# Designing a minibinder against a chagasin-domain protein

The target was a proteinase inhibitor I42 chagasin domain-containing protein from the SAR202 cluster.

Target sequence: MRYVLFLILLMAGCSFSQGERVIFNVTCDRFLEDKHLNWSVYLQPEDSLLITLCSNSTTGFQWSEFARINDERVLTQVEHTYTPPQMEIPGAPGKESWVLTPLKKGKSVVSWEYSRPWVGGEKSEWTLTATVVVE

Starting minibinder sequence: MTITKSATDDDGWTYELEIDIDGDTRTAVPVATDANGDSNTITKTAPGDLVFDFRKFPNPNARPIMRALYREATQ

Backbone model:
């Protein structure tokens, strides 16, 4: 009984480990130049990953709400957000953001797809694929 | 107290480092931005001097530049 409480306190103490937030912000111009991005991303288990991508809803395109994570034991998505454009210019793009958090050391591929979501809409107009290594 | 340092390179990259010092706590925000405006940022807060892992910048030129900016800012 008493050593169970002591172990719980040690677990709570470990939750204060310092991690880094690794942030990528990708512009529309990057995707207009190269529609299909492939990255390698290095994280430690205590880090978080914030990916922010150009998203212009006025075109009918959107990123999938959930990134495709091929090994969900290694990495999980915890947030998705749309941020509208700050300028009031017709047709101005916004941004979509995802927060991913490591669960354990390992490797997972994560994919994002920018598509018109209705039947017959253009698919995979832009993609981002990230090989995430947690070590 | 907030300290800001910056640099550029010949490839059109800009490098910015902001350090906020509040008593014994430091928050560092290094930002590397390419010519398209794509950016990579790493944020860390800790007591005392920061041990900062610049290997997480994909641009290998960012590591020596950010390390130099950090040393300059914390002298």

All structures and binding effects described here were computed predictions, and none was measured.

## The binder's fourth strand and the loop after it

Step 1 applied Asp38Tyr+Phe52Tyr to the starting design, the first incumbent. Binder Asp38 packed against target Val26 and Arg30, hydrogen-bonded to Thr27 and formed a salt bridge with Arg30; binder Phe52 only grazed target Glu20. The double change severely compromised predicted affinity and was dropped. No reliable binding arrangement emerged. Losing the acid beside an arginine was a plausible cause, though neither change was isolated.

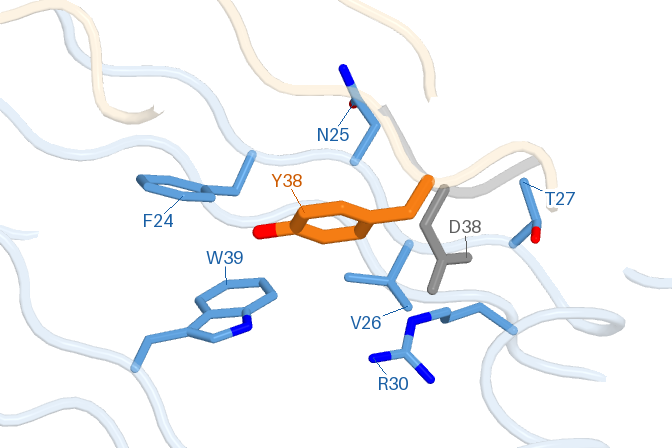
Asp38Tyr near target Val26, Thr27 and Arg30, with the old side chain gray, the new one orange and target residues blue. Here and below, any dashes link polar atoms that lie close in one sampled model; a bond that most other predictions lack is treated as absent in the text.

Step 2 was Asn40Gln, at a binder strand position that rested against target Phe24. It likely made a tighter binder, and the variant became the incumbent. Gln40 touched the same residue. Its extra methylene may have covered the aromatic ring better, but the contacts alone did not explain the gain.

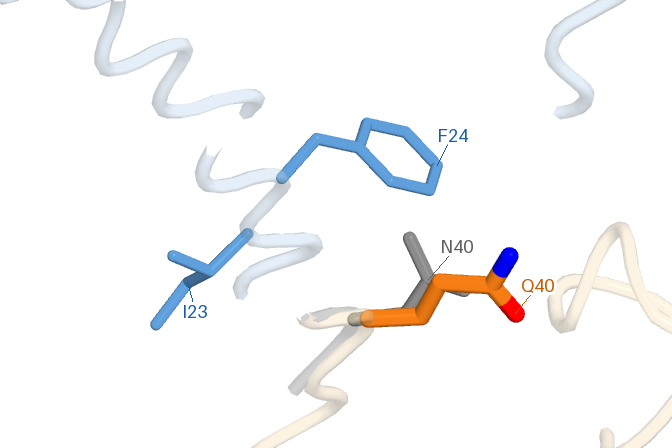
Asn40Gln beside target Ile23 and Phe24.

Step 3 combined Asp38Lys+Phe52Tyr+Asp53Ala. Alongside the Asp38 and Phe52 contacts already described, binder Asp53 made a backbone-mediated hydrogen bond with target Glu20. Predicted affinity came out far behind the incumbent's, and the variant was discarded. The complex could not be modelled with confidence. Lysine at 38 would have faced the like charge of target Arg30, although the other changes may also have contributed.

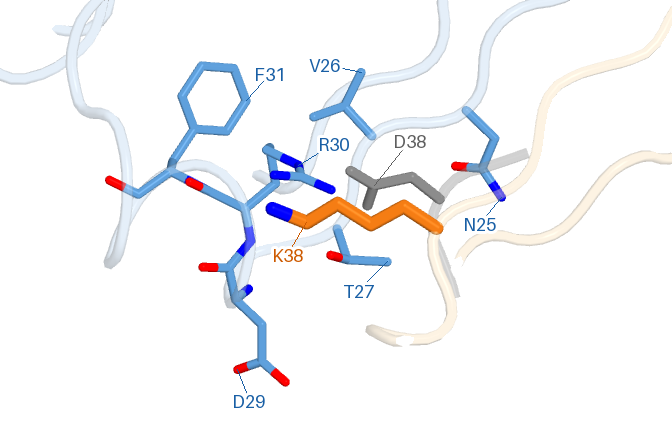
Asp38Lys overlaid on the earlier design's pose, near target Thr27, Asp29 and Arg30.

Step 4 tested Lys56Glu. This binder loop lysine lay against target Glu20, Val22, Tyr42 and Gln44, formed salt bridges with Glu20 and Asp47, and hydrogen-bonded to Gln44. The binder bearing glutamate greatly underperformed the incumbent in prediction and was set aside. It found no dependable placement, probably because an acid now faced an acidic patch.

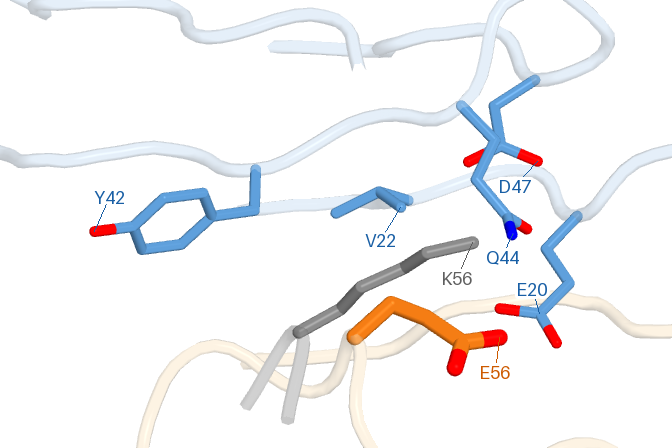
Lys56Glu overlaid on the earlier design's pose, among target Glu20, Val22, Tyr42, Gln44 and Asp47.

Step 5 made Leu50Ile+Pro58Leu in the same loop. Binder Leu50 had no persistent target contact, while Pro58 leaned on target Phe24. Probably, the pair left the binder gripping much more tightly, and both changes were carried forward. Ile50 stayed clear of the target, but Leu58 reached Trp39 as well as Phe24. Burying more of this aromatic surface was the likeliest explanation, though leucine was not tested alone. The gain came despite binder Asp34 and Asp38 losing their salt bridges to target Arg30.

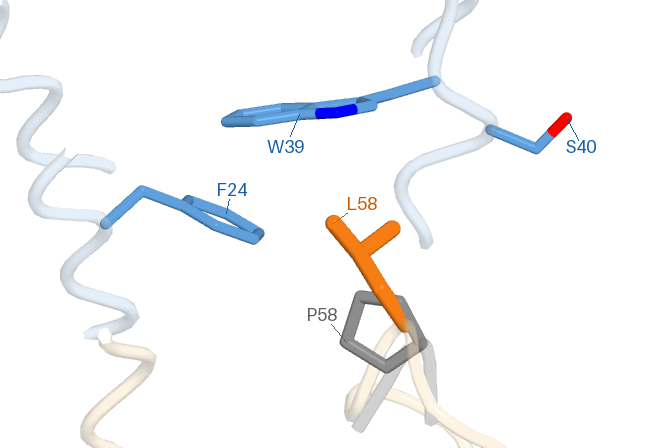
Pro58Leu beside target Phe24, Trp39 and Ser40.

## Along the paired strands

Step 6 introduced Val31Ile+Ser39Thr+Pro47Asp. Binder Ser39 paired backbone to backbone with target Asn25, whereas Val31 and Pro47 made no lasting contact. Predicted affinity was neither raised nor lowered, so the incumbent stayed. Thr39 preserved the pairing, the binder's new Asp47 packed and paired with target Phe16, and the salt bridges to target Arg30 returned. Added contacts did not necessarily mean a better design.

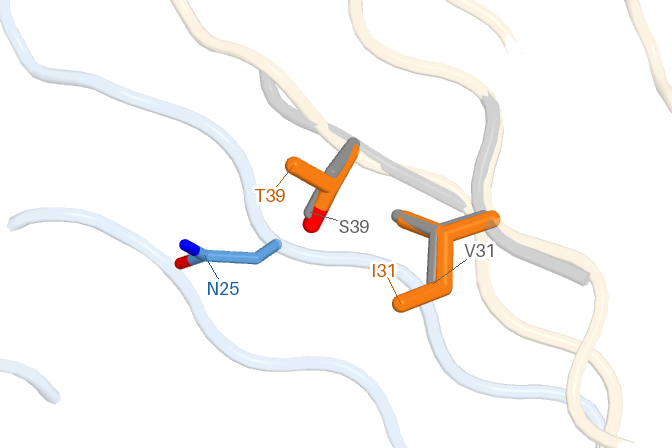
Ser39Thr and Val31Ile, with target Asn25.

Step 7 tried Asp38Phe+Ser39Tyr+Lys44Leu. Binder Asp38 hydrogen-bonded to target Thr27 and touched Arg30, Ser39 paired with Asn25, and Lys44 formed a salt bridge with Glu20. The changes sharply compromised predicted affinity and were rejected. Phe38 spread across target Phe24, Asn25, Val26, Arg30 and Trp39, and Tyr39 added packing on Asn25. However, position 38 lost its hydrogen bonds and Leu44 could form no salt bridge. Extra packing apparently could not replace those polar interactions.

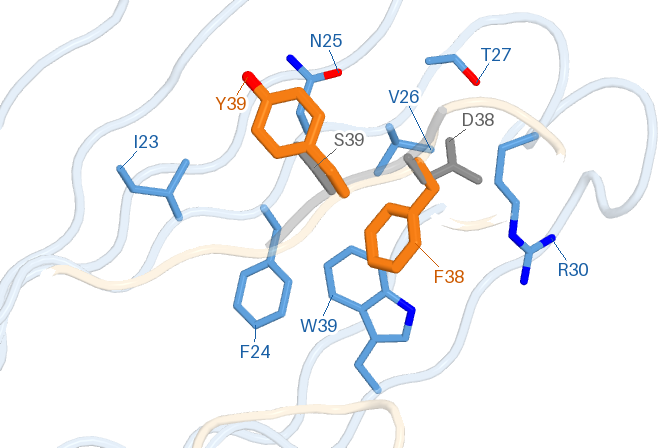
Asp38Phe and Ser39Tyr near target Phe24, Asn25, Val26, Thr27, Arg30 and Trp39.

Step 8 was Gln40Val+Ile42Trp+Ala46Gln. Binder Gln40 lay on target Phe24 and Ile42 on Glu20, while Ala46 had no regular partner. The combination likely made a looser binder and was not kept. Val40 still touched target Phe24, and Trp42 extended to Val22, but the backbone pairing of binder Thr43 with target Arg21 disappeared. The bulky indole may have pried that end of the strand away.

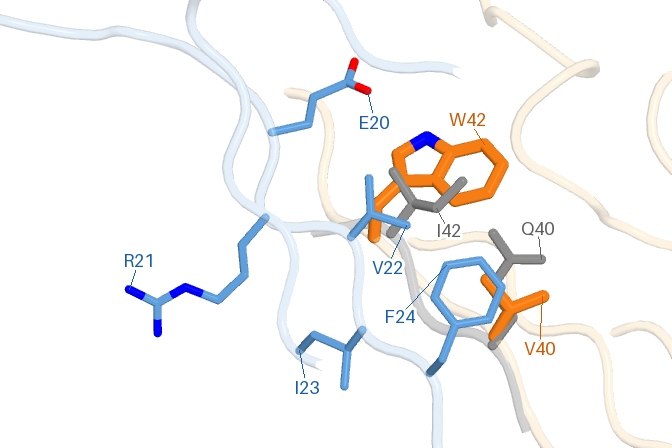
Ile42Trp and Gln40Val along target Glu20, Arg21, Val22 and Phe24.

## The target's acidic patch and the region around Thr27

Step 9 tested Lys56Gly, at the binder lysine that bridged to target Glu20 and Asp47 and hydrogen-bonded to Gln44. Modelled affinity came out far behind, and the incumbent stood. Gly56 held no stable contact, and binder Asp53 lost its hydrogen bond to target Glu20 while sitting close to that like charge. In this design, the lysine seemed to both anchor the loop and offset the nearby acids.

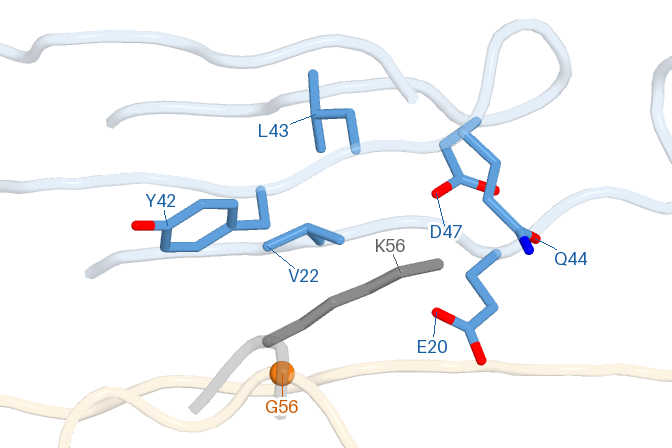
Lys56Gly near target Glu20, Tyr42, Gln44 and Asp47.

Step 10 combined Asp38His+Gln40Thr+Lys44Arg, at binder positions that engaged target Thr27 and Arg30, Phe24, and Glu20, respectively. The variant was predicted to underperform the incumbent badly and was abandoned. Thr40 and Arg44 kept their predecessors' contacts, but His38 lay against target Val26 and Trp39 with no hydrogen bonds to Thr27. That loss made position 38 the leading suspect.

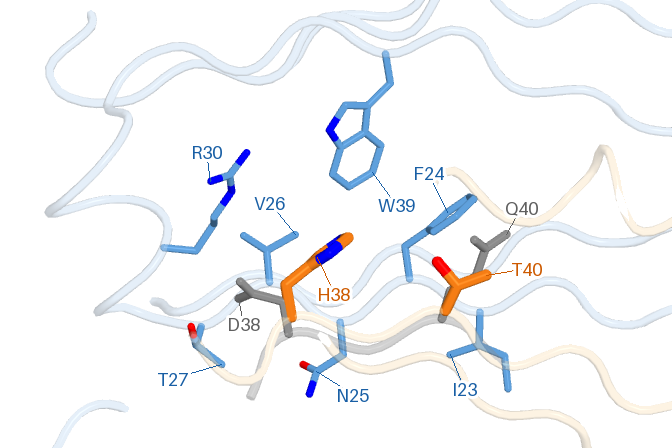
Asp38His and Gln40Thr near target Phe24, Val26, Thr27, Arg30 and Trp39.

Step 11 made Gly37Pro+Asp38Glu. Binder Gly37 just brushed target Thr27, to which Asp38 was hydrogen-bonded. Probably, the pair left the binder holding far less tightly, and it was dropped. No trustworthy complex was obtained, even with the negative charge retained. Proline may have distorted the start of the strand, or glutamate may have been too long for the site.

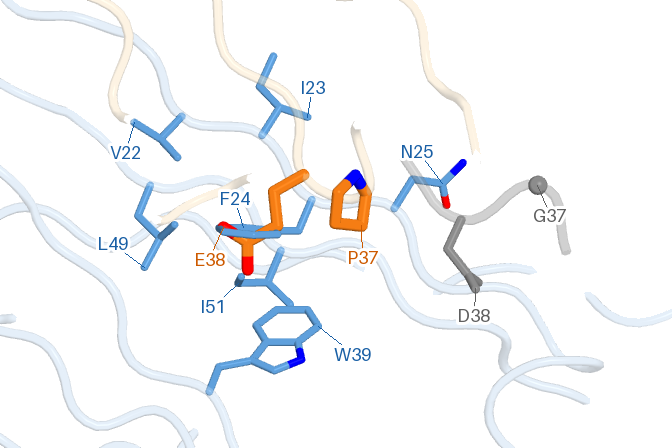
Asp38Glu and Gly37Pro overlaid on the earlier design's pose, with target Phe24, Asn25 and Trp39.

Step 12 brought together Val31Thr+Asn36His+Lys56Gly. Binder Val31 had no consistent contact, Asn36 in the loop before the fourth strand hydrogen-bonded to target Glu33, and Lys56 held the acidic patch. Predicted affinity was raised, and all three changes entered the incumbent. His36 packed against target Asp29 and Arg30 and hydrogen-bonded to Arg30 and Glu33, while Thr31 and Gly56 stayed off the target. Binder Asp34 and Asp38 regained their salt bridges to target Arg30, and binder Thr45 met target Gln18, although Lys44 lost its bridge to target Glu20.

Since Lys56Gly alone had been very costly in prediction, its companions presumably compensated. Histidine, which offers both a flat ring and hydrogen-bonding nitrogens, was the more plausible contributor, but it was not isolated.

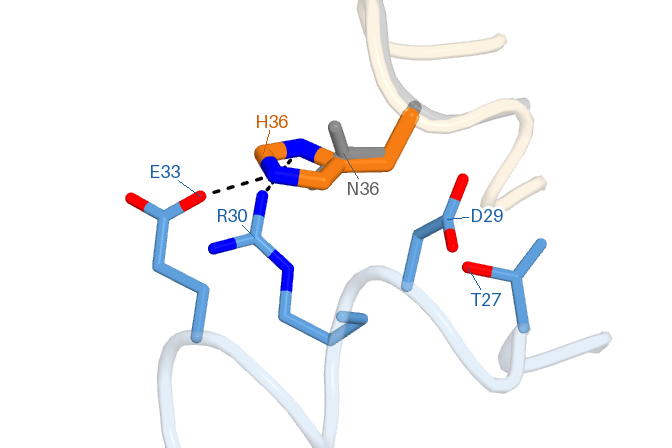
Asn36His beside target Thr27, Asp29, Arg30 and Glu33.

## The target's short helix and the adjoining strand

Step 13 applied Asp38Arg+Ile42Tyr+Thr43Asp. Binder Asp38 bonded to target Thr27 and Arg30, Ile42 covered Glu20 and Val22, and Thr43 paired with the backbone of Arg21. The changes heavily compromised predicted affinity and were discarded. No convincing binding mode remained. Arginine at 38 may have repelled target Arg30, and aspartate, a poor strand former, may have weakened the pairing at 43.

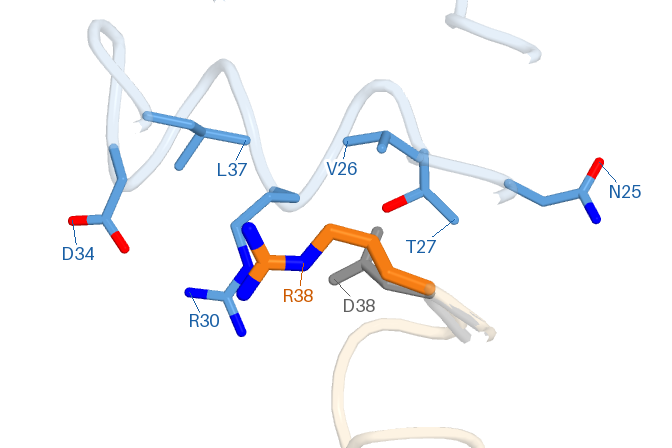
Asp38Arg overlaid on the earlier design's pose, near target Val26, Thr27 and Arg30.

Step 14 tested Asp38Asn alone, exchanging the acid that bonded to target Thr27 and Arg30 for an amide of similar size. This likely made a looser binder, so aspartate stayed. Asn38 kept the hydrogen bonds to target Thr27 but lost the salt bridge and the packing on Val26. Binder Asp34 and His36 also lost their bonds to target Arg30. The charge at 38 therefore seemed to matter in itself, perhaps by holding the arginine where its other partners could reach it.

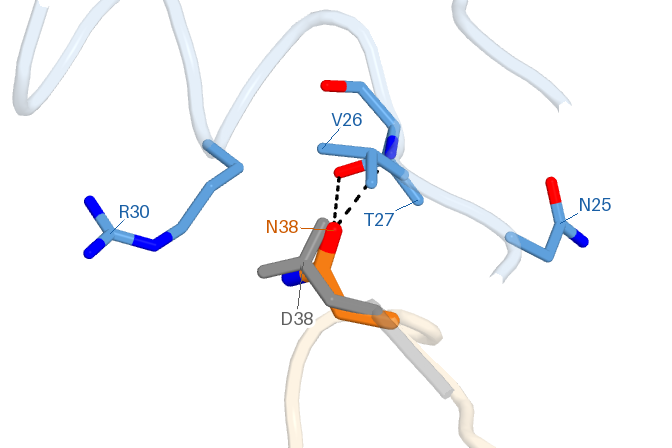
Asp38Asn beside target Val26, Thr27 and Arg30.

Step 15 was Asp38Val+Ile42Phe+Lys44Asn. Binder Asp38 held target Thr27 and Arg30, Ile42 touched Glu20 and Val22, and Lys44 rested on Glu20. Computed affinity came out far behind, leaving the incumbent in place. Val38 only packed against target Arg30 and Trp39, Phe42 kept just Val22, and Asn44 still touched Glu20. Binder Gly37 gained backbone bonds to target Thr27, but these apparently could not offset the collapse of the polar network around Arg30.

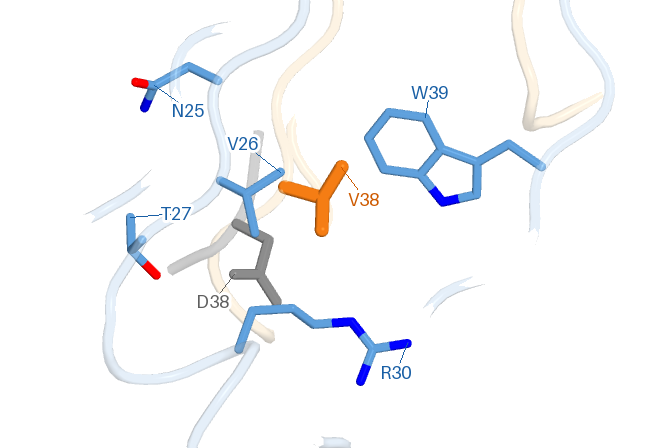
Asp38Val near target Val26, Thr27, Arg30 and Trp39.

Step 16 isolated Ser39Thr, where the binder backbone paired with target Asn25. The variant was predicted to perform like the incumbent and was not adopted. The pairing persisted, while binder Thr45 slipped off target Gln18. As step 6 had suggested, a position working through its backbone could accept either small hydroxyl side chain.

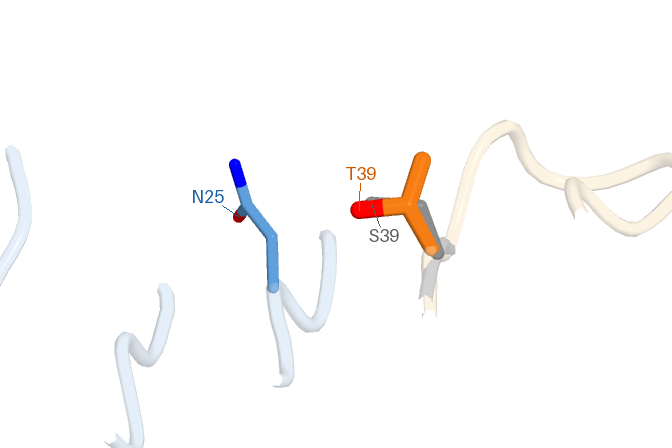
Ser39Thr opposite target Asn25.

Step 17 made Asp34Ser+His36Asp. Binder Asp34 formed a salt bridge with target Arg30, and His36 engaged Asp29, Arg30 and Glu33. Probably, the pair left the binder attached less tightly, and it was rejected. Ser34 had no enduring contact. Asp36 gained a backbone-mediated hydrogen bond with target Thr27, but gave up histidine's contacts and sat near the like charge of Glu33. Either the lost interactions or the repulsion could have explained the decline.

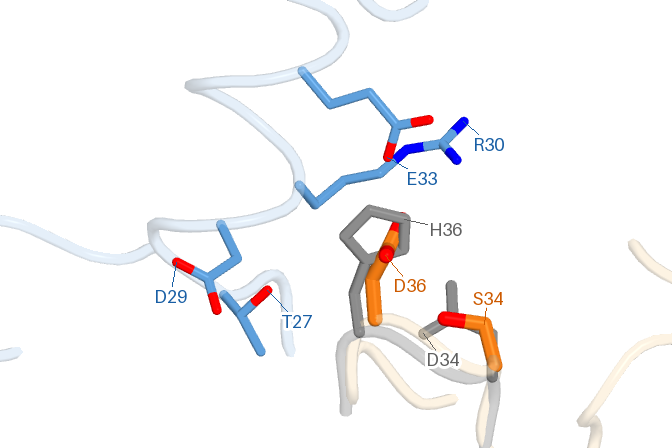
His36Asp and Asp34Ser near target Asp29, Arg30 and Glu33.

Step 18 tried Thr41Tyr+Lys44His. Binder Thr41 paired with the backbone of target Ile23, and Lys44 lay against Glu20. Predicted affinity was greatly lowered, and neither change was kept. Tyr41 retained the pairing and added packing on target Ile23, while His44 still touched Glu20. The only contact lost, binder Thr45 with target Gln18, had also vanished harmlessly in step 16, so the contacts left this result unexplained.

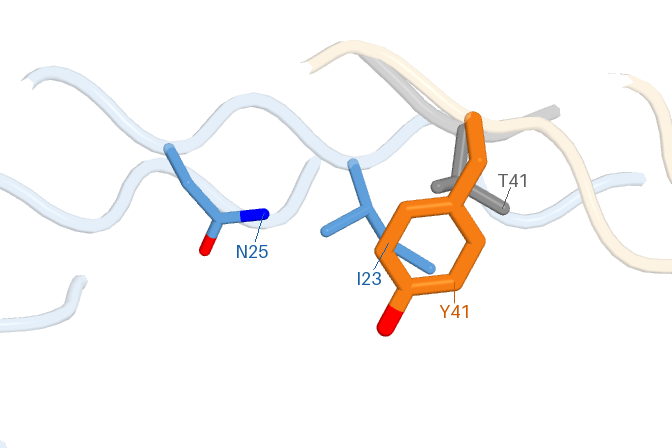
Thr41Tyr beside target Ile23 and Asn25.

## The interface as a whole

The best design overall came from step 12 and carried Val31Thr+Asn36His+Asn40Gln+Leu50Ile+Lys56Gly+Pro58Leu. Its interface was modelled confidently, and its predicted binding far exceeded that of the starting design.

Final minibinder sequence: MTITKSATDDDGWTYELEIDIDGDTRTAVPTATDAHGDSQTITKTAPGDIVFDFRGFLNPNARPIMRALYREATQ

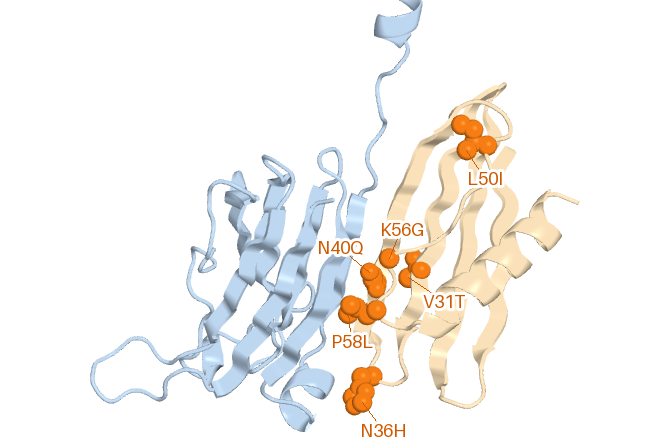
The whole final complex, with the target pale blue, the binder pale orange and side chains that differ from the start as orange spheres.

The predictions favored a binder strand whose positions 39, 41 and 43 paired with the backbone of target Asn25, Ile23 and Arg21. Serine or threonine suited position 39. Variants that included aromatics at 39, 41 or 42, or replaced Lys44, all fared worse, though always with other changes present.

The clearest preference was for aspartate at binder position 38, a short acid serving both target Thr27 and Arg30. Every variant lacking it was predicted to bind less well, even the one with asparagine. Around it, the predictions favored an acid at 34 for target Arg30, and histidine rather than an acid at 36, near target Glu33.

On the target's aromatic surface, they favored binder glutamine at 40 against Phe24 and a hydrophobic leucine at 58 spanning Phe24 and Trp39. Near target Glu20 and Asp47, they argued against an acid at binder position 56. Lysine was preferred there in direct comparisons, and glycine succeeded only together with Val31Thr+Asn36His.